# Nanobody Mutations Against a Transglycosylase SLT Domain, Worked One Candidate at a Time

The target is the transglycosylase SLT domain-containing protein from Candidatus Vogelbacteria.

Target sequence: MLLANATAPLVTSNQPVIEKTLEQIIIDEANLAGVDGRLAVKVAFCESTLRQFDKETGEPLRGVHNPQDVGLFQINERFHLEASQKLGYDIYSLEGNIDYAVYLMKKDGLRHWKFSQPCWSQEGETIAKK

Starting nanobody, numbered sequentially from its first residue: QVQLQESGGGLVQAGGSLRLSCAASGRTFRTYSMGWFRQAPGKEREFVAAVSRSGGLRYNADSVKGRFTISRDNAKNTVSLQMNSLKPEDTAVYYCAAREFLSRRAETYQYWGQGTQVTVSS

Backbone model:
Amino acid sequence: MLLANATAPLVTSNQPVIEKTLEQIIIDEANLAGVDGRLAVKVAFCESTLRQFDKETGEPLRGVHNPQDVGLFQINERFHLEASQKLGYDIYSLEGNIDYAVYLMKKDGLRHWKFSQPCWSQEGETIAKK
Amino acid sequence: QVQLQESGGGLVQAGGSLRLSCAASGRTFRTYSMGWFRQAPGKEREFVAAVSRSGGLRYNADSVKGRFTISRDNAKNTVSLQMNSLKPEDTAVYYCAAREFLSRRAETYQYWGQGTQVTVSS
């Protein structure tokens, strides 16, 4: 219903601008890569509540249970850092975390986020499949 | 599947500005992330800036942050690099490049333009 205006709008002198939310950025980047964008957003929400950075420290978000999990998609640096660097992604940046996650989803499906599957594989709590 | 052609290079005084443009041909421009790289004589090709498929994500190299702005126009199949506060060390051949996902590493890019020369005099 409400269009998201989570960030400050880009304003020109005569034109109001509706800025993309992080949700819409993830959707668009995933869909253009041939990955289900709604599902990608659910994974990011389940993994980090759509946060790349810790609000208090400004550092890349780390997992509470596994501090090697990084950022928006909780990409595990132990398993992925070297590969991501070879492909030119910076998983500690917002852009690199999104792009590397979408790369993995396109290549491997959602296997890397299997632990959060109970969260992202569920439709809303009210209605099950008909 | 995409062909790239840069334009807008030239000679400019230090402190000046230039706008580079990269025209892309092909129906799938929207599926590519776009980058600008540069190579000075005797140096390795280096990352300058990149923009995601949707235009919603942008990167800049630290050396050009605050001075250069990458943008794309998917309706016109172009990507641009606005270059302000130019310095002699910005002198290089500038290349437009494309790949499916963003990368700062030149060797991962599949498609390249022919390059446009930028010369910044002191």

Structures and binding changes alike are computed by a predictive model; nothing here is measured in the lab.

## 1. G56→Y + E100→Q

Q: The starting design is the first incumbent. A candidate joins G56→Y in the binding loop CDR2 with E100→Q in the loop CDR3. How does predicted binding respond?

A: Predicted binding is improved, and the candidate becomes the incumbent. G56 only grazes target I25 and E29, whereas Y56 lies against target L10, K20, I25 and D28 and hydrogen-bonds to K20. At 100, the salt bridge with target K106 is given up, leaving light contact with A33 and K106. The larger aromatic side chain at 56 probably outweighs that loss, though the two mutations are not tested apart.

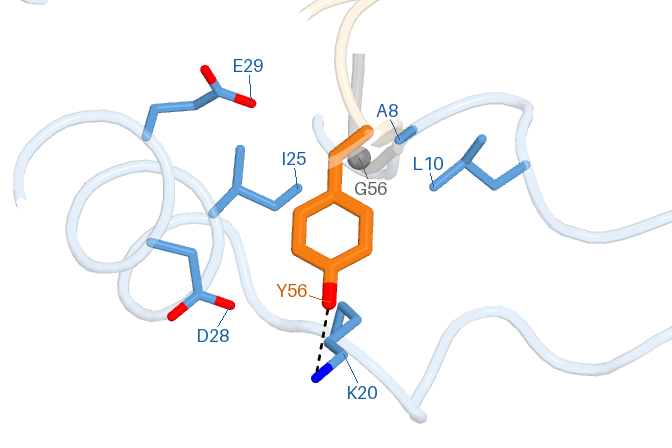
Close-up of G56→Y, old side chain gray, new one orange and target residues blue, including L10, K20, I25 and D28. Each close-up shows one of several predicted models, with close polar atoms joined by dashes; only those that persist from model to model count as bonds in the text.

## 2. R53→L + S103→N + R104→K

Q: This candidate changes one CDR2 residue, R53→L, and two neighbors in CDR3, S103→N and R104→K. What does the model make of it?

A: It is strongly disfavored by the calculation, so the incumbent stays. In the incumbent, R53 forms salt bridges with target E29 and D99, hydrogen-bonds to the backbone of E29 and covers L32 and A33. S103 hydrogen-bonds to the backbone of L87, while R104 pairs backbone to backbone with G88 and touches D90. The candidate's placement is too uncertain to read new contacts. One likely factor is that leucine has no charge to offer E29 and D99.

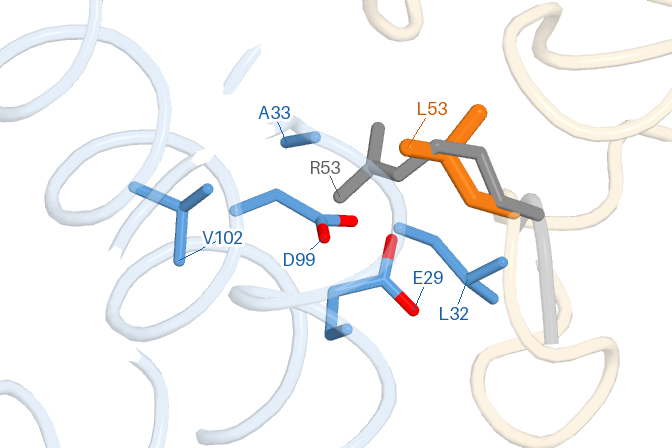
Close-up of R53→L, with target residues E29, L32, A33, D99 and V102.

## 3. L57→I + Y59→K + R105→E

Q: Two CDR2 mutations, L57→I and Y59→K, are paired with R105→E in CDR3. Is the set helpful, harmless or harmful?

A: It is predicted to be harmful, and the incumbent is kept. L57 touches target I25, E29, E95 and I98; I57 keeps only E95. K59 gains a salt bridge with E95, but Y59's hydrogen bonds to the backbone of D90 and G96 disappear. R105 had bonded to the backbone of K86 and rested on K86, L87 and G88, while E105 finds no lasting partner. The binder also shifts on the target. A single new salt bridge probably does not repay so many lost contacts.

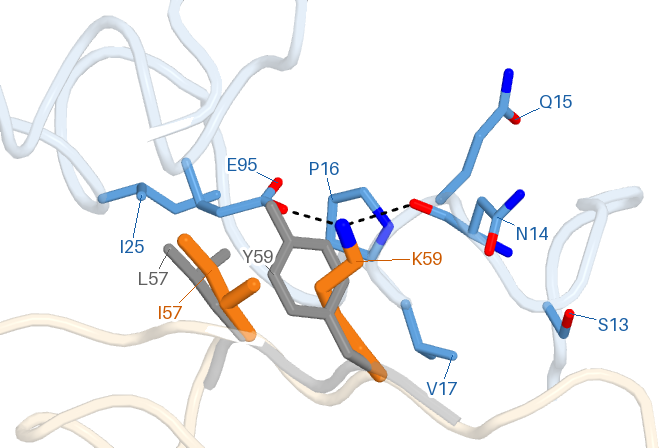
Close-up of Y59→K and L57→I, the old binder laid onto the new pose, with target residues including N14, I25 and E95.

## 4. L57→W + Q100→Y + R104→H

Q: Here L57→W in CDR2 comes with Q100→Y and R104→H in CDR3. Does the candidate overtake the incumbent?

A: No; predicted binding is far weaker, and the incumbent remains. L57 sits among target I25, E29, E95 and I98. Q100 makes only light contact with A33 and K106, and R104 holds G88 backbone to backbone while touching D90. None of the three replacements can be placed with confidence. Tryptophan is much bulkier than leucine and may be too large for position 57, but the other two mutations could share the blame.

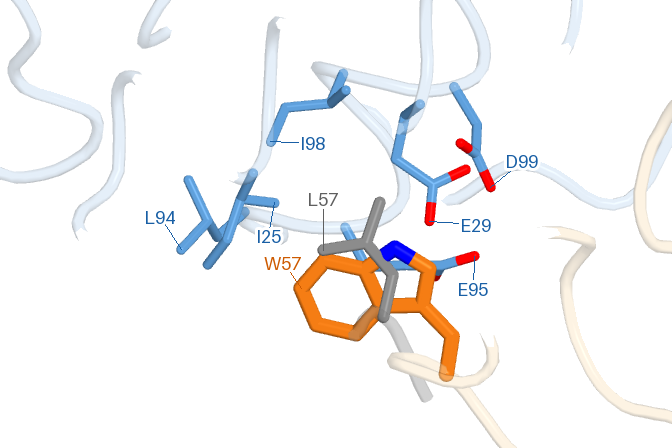
Close-up of L57→W, with target residues I25, E29, L94, E95, I98 and D99.

## 5. G55→L + R105→H

Q: The candidate places a side chain where CDR2 has a glycine, G55→L, and alters CDR3 with R105→H. Which way does the prediction go?

A: The pair is predicted to be very harmful, so the incumbent stands. G55 just brushes target E29. R105 hydrogen-bonds to the backbone of K86 and lies along K86, L87 and G88. The model settles on no trustworthy arrangement for L55 or H105, so their contacts are unknown. Leucine's added bulk at 55 may be hard to accommodate, but the test does not separate it from the loss of R105.

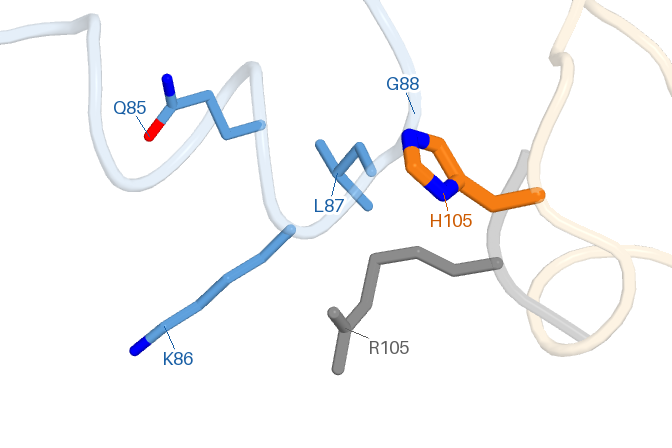
Close-up of R105→H, with target residues Q85, K86, L87 and G88.

## 6. S54→W + R58→Q + R105→L

Q: Two CDR2 mutations, S54→W and R58→Q, are combined with R105→L in CDR3. What happens to predicted binding?

A: Predicted binding is greatly reduced, and the incumbent carries on. S54 hydrogen-bonds to target E29 through both its backbone and its side chain. R58 has slight contact with E95, and R105 reaches the backbone of K86 and covers K86, L87 and G88. The new interface cannot be modelled reliably. Replacing a small polar serine beside E29 with a large, mostly nonpolar tryptophan is a plausible part of the problem.

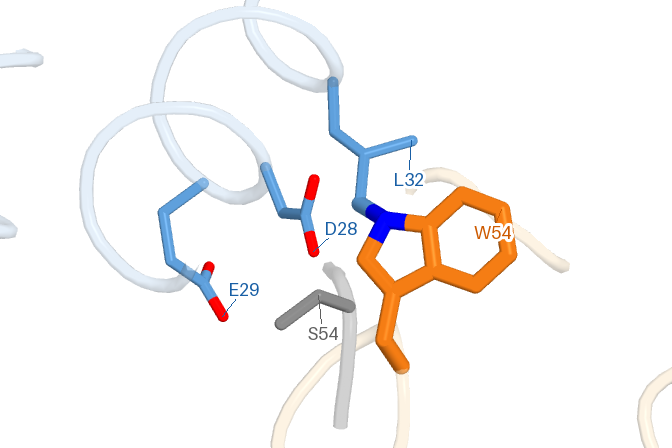
Close-up of S54→W, with target residues D28, E29 and L32.

## 7. R53→Q + S103→R + R105→Y

Q: R53→Q in CDR2 is joined by S103→R and R105→Y in CDR3. Can this candidate match the incumbent?

A: The calculation disfavors it heavily; the incumbent is unchanged. At stake are R53's salt bridges with target E29 and D99, S103's hydrogen bond to the backbone of L87, and R105's contacts with K86, L87 and G88. What replaces them is unclear, as the predicted pose is unreliable. Glutamine is polar but uncharged, so it cannot form salt bridges with the two acids, which probably contributes.

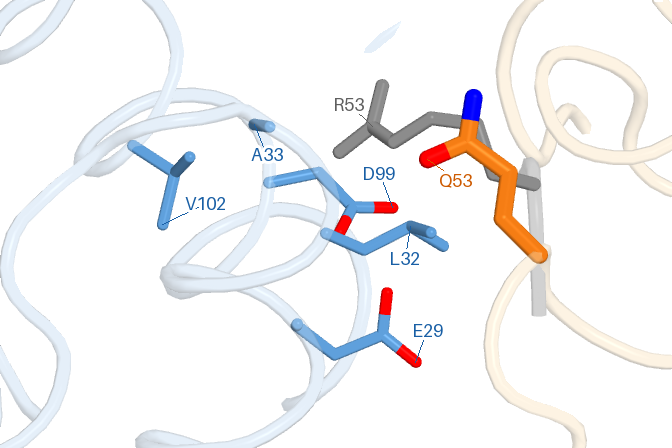
Close-up of R53→Q, with target residues E29, L32, A33, D99 and V102.

## 8. Y56→G + R104→K + R105→K

Q: One CDR2 mutation, Y56→G, meets two arginine-to-lysine changes in CDR3, R104→K and R105→K. How does the candidate compare?

A: Its predicted binding is weaker, and the incumbent holds. G56 loses the hydrogen bond to target K20 and the contacts with L10 and D28, keeping faint touches on K20, I25 and E29. K104 no longer pairs with the backbone of G88. K105 still finds a backbone partner, now Q85, but gives up K86 and L87. The pose moves, and binder R30 gains contact with target L32. Losing tyrosine's large surface likely matters, though the lysines may too.

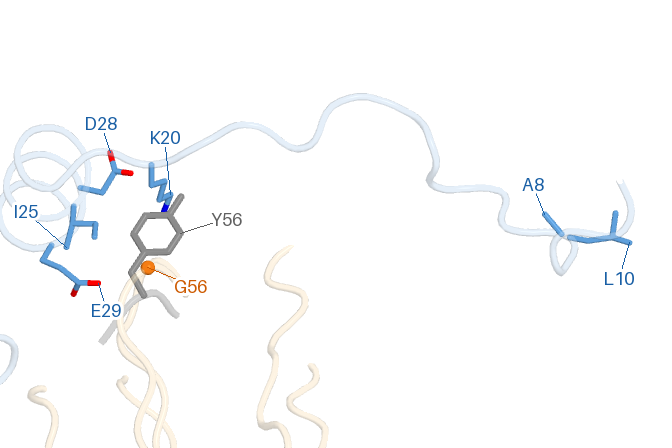
Close-up of Y56→G, with target residues including L10, K20, I25 and D28.

## 9. Y56→G + F101→N + S103→E

Q: Y56→G in CDR2 now appears with F101→N and S103→E in CDR3. Is the combination favored?

A: It is very much disfavored by the calculation, leaving the incumbent in place. F101 rests against target A33, Y89, D99, V102, Y103 and K106, a broad set of contacts. Y56 serves L10, K20, I25 and D28, and S103 bonds to the backbone of L87. No dependable new contacts can be listed. Asparagine is smaller and polar, so it probably cannot replace the phenylalanine's aromatic surface.

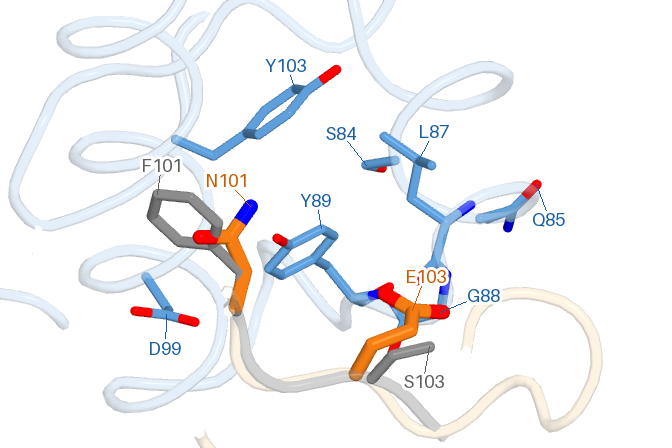
Close-up of F101→N and S103→E, the variant laid onto the earlier design's pose, with target residues including L87, Y89, D99 and Y103.

## 10. R53→K + Y56→H + L57→Y

Q: All three mutations fall in CDR2: R53→K, Y56→H and L57→Y. Each keeps some of the original character. Is that enough?

A: Predicted binding is much weaker, so the incumbent stays. Here the contacts can be read. K53 keeps the salt bridge with target E29 but loses the one with D99. H56 trades its hydrogen bond to K20 for one to D28 and leaves L10. Y57 gains a hydrogen bond to D99 but loses I98. The pose shifts, and Y59 drops its bonds to the backbone of D90 and G96. These losses point the right way, yet so many contacts survive that they do not fully explain the size of the drop.

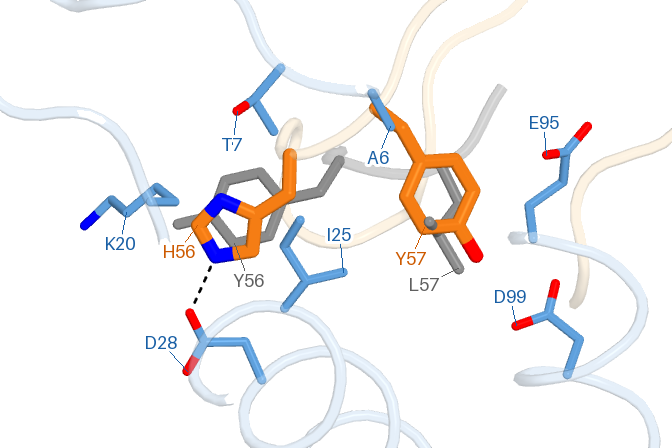
Close-up of Y56→H and L57→Y, with target residues including K20, I25, D28, E95 and D99.

## 11. S52→R + L57→Q + L102→K

Q: This candidate takes S52→R and L57→Q in CDR2 and L102→K in CDR3. What is the predicted effect?

A: The set is predicted to be severely harmful, and the incumbent persists. S52 hydrogen-bonds to target E29, L57 touches I25, E29, E95 and I98, and L102 lies against D99 while its backbone bonds to that residue. The replacements have no clear position in the model. Glutamine is a poorer partner than leucine for the nonpolar I25 and I98, which may be one cause among three.

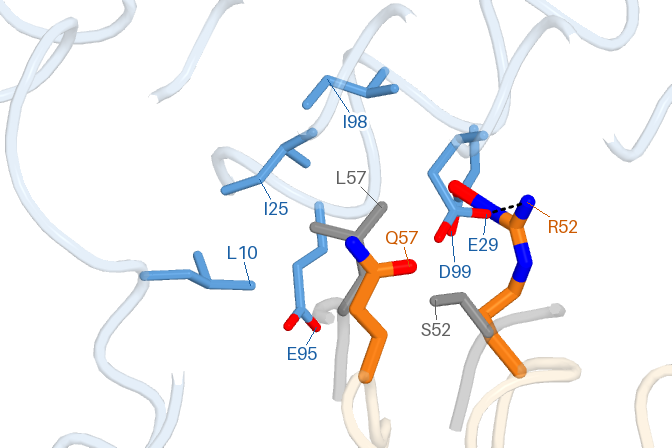
Close-up of L57→Q and S52→R, with target residues including I25, E29, E95, I98 and D99.

## 12. S52→T + S103→D

Q: S52→T in CDR2 is paired with S103→D in CDR3. Does either direction win out?

A: Predicted binding is essentially unchanged, so the incumbent is retained. T52 keeps the hydrogen bond to target E29, as its hydroxyl group allows. D103 lies against L87 instead of bonding to its backbone. Elsewhere, Y56 gains a hydrogen bond to D28, while S54 loses its backbone bond to E29 and L57 leaves I25. Gains and losses appear roughly to balance.

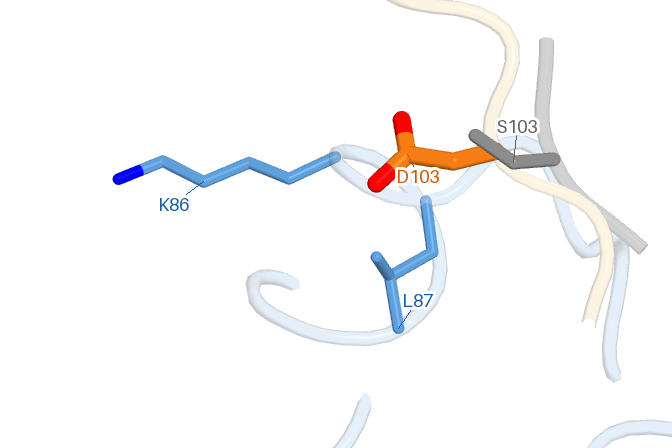
Close-up of S103→D, the old binder laid onto the new pose, with target residues K86 and L87.

## 13. R53→S + Y59→Q + Q100→K

Q: R53→S and Y59→Q alter CDR2, and Q100→K alters CDR3. How does the candidate fare?

A: It fares far worse in the prediction, and the incumbent stays. R53 supplies the salt bridges with target E29 and D99. Y59 bonds to the backbone of D90 and G96 and touches E95, while Q100 has only light contact with A33 and K106. The candidate's own contacts remain unresolved. Serine is short and uncharged, so the loss of both salt bridges is a reasonable suspect, though not an isolated one.

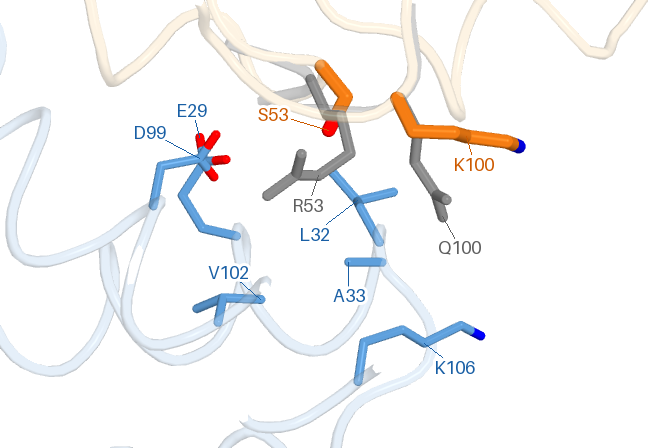
Close-up of R53→S and Q100→K, the variant laid onto the earlier design's pose, with target residues including E29, D99 and K106.

## 14. G55→W + F101→V + L102→A

Q: G55→W enlarges a CDR2 position, while F101→V and L102→A trim two in CDR3. Is the exchange favorable?

A: The calculation disfavors it by a wide margin; the incumbent remains. G55 hardly meets target E29. F101 spans A33, Y89, D99, V102, Y103 and K106, and L102 covers D99. The model offers no firm picture of the altered loops. Valine and alanine are smaller than the residues they replace and probably cover less of the target, but tryptophan at 55 may also disrupt the fit.

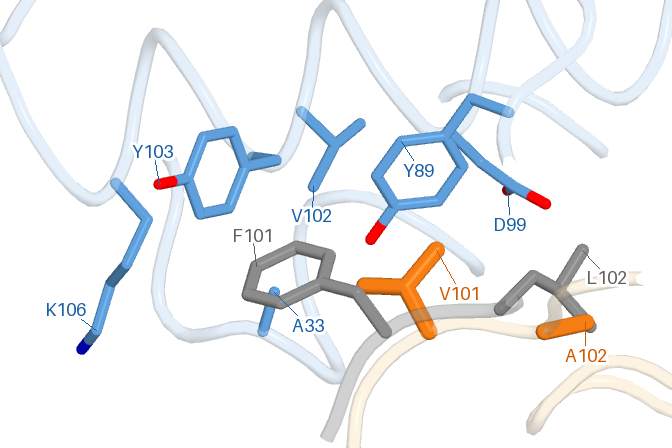
Close-up of F101→V and L102→A, with target residues including A33, Y89, D99, V102 and Y103.

## 15. L57→F + R58→T + R104→F

Q: L57→F and R58→T sit side by side in CDR2, and R104→F is in CDR3. What does the model predict?

A: Predicted binding is far stronger, and the candidate becomes the incumbent. F57 keeps target I25, E29, E95 and I98 and adds L94. T58 pairs backbone to backbone with N14. F104 gives up G88 and D90 for V11. The pose shifts: Q100 now hydrogen-bonds to K106, while Y59 loses its bonds to the backbone of D90 and G96. The two phenylalanines probably help by adding nonpolar contact, but no test separates the three mutations.

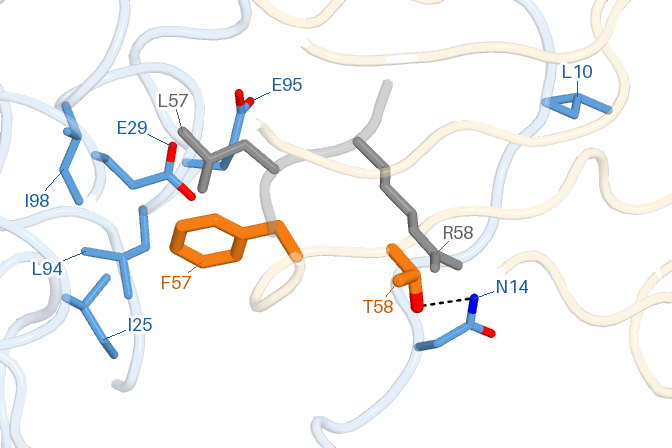
Close-up of L57→F and R58→T, with target residues including N14, I25, L94, E95 and I98.

## The overall best

The last candidate is the overall best, with predicted binding far stronger than the starting design's. It carries G56→Y, L57→F, R58→T, E100→Q and R104→F.

Final nanobody: QVQLQESGGGLVQAGGSLRLSCAASGRTFRTYSMGWFRQAPGKEREFVAAVSRSGYFTYNADSVKGRFTISRDNAKNTVSLQMNSLKPEDTAVYYCAARQFLSFRAETYQYWGQGTQVTVSS

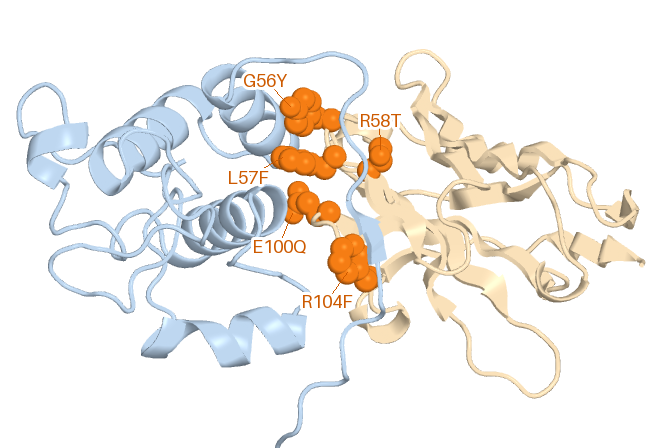
The whole final complex, target pale blue and binder pale orange, with side chains that differ from the start as orange spheres.

## What this target wants from a binder

The predictions favor a positively charged arginine at 53, facing target E29 and D99. Leucine, glutamine, serine and even lysine all appear in much weaker candidates, always with other mutations. Nearby, 52 and 54 suit small hydroxyl side chains that bond to E29; threonine is tolerated at 52. Glycine at 55 is best left alone, as both bulky replacements accompany large losses.

Position 56 favors tyrosine, and 57 a nonpolar side chain, with phenylalanine in the best design. Tryptophan, tyrosine and glutamine at 57 all coincide with steep drops. Y59 also seems worth keeping.

In CDR3, F101 offers broad aromatic contact and L102 nonpolar cover; smaller or polar substitutes are unpromising. R105 reaches the target's backbone around Q85 and K86, and no replacement tried there accompanies a gain. Phenylalanine at 104 meets V11 in the best design, though its own share is unknown. Most of these mutations are tested together, so the lessons are leanings of the model, not proof of binding.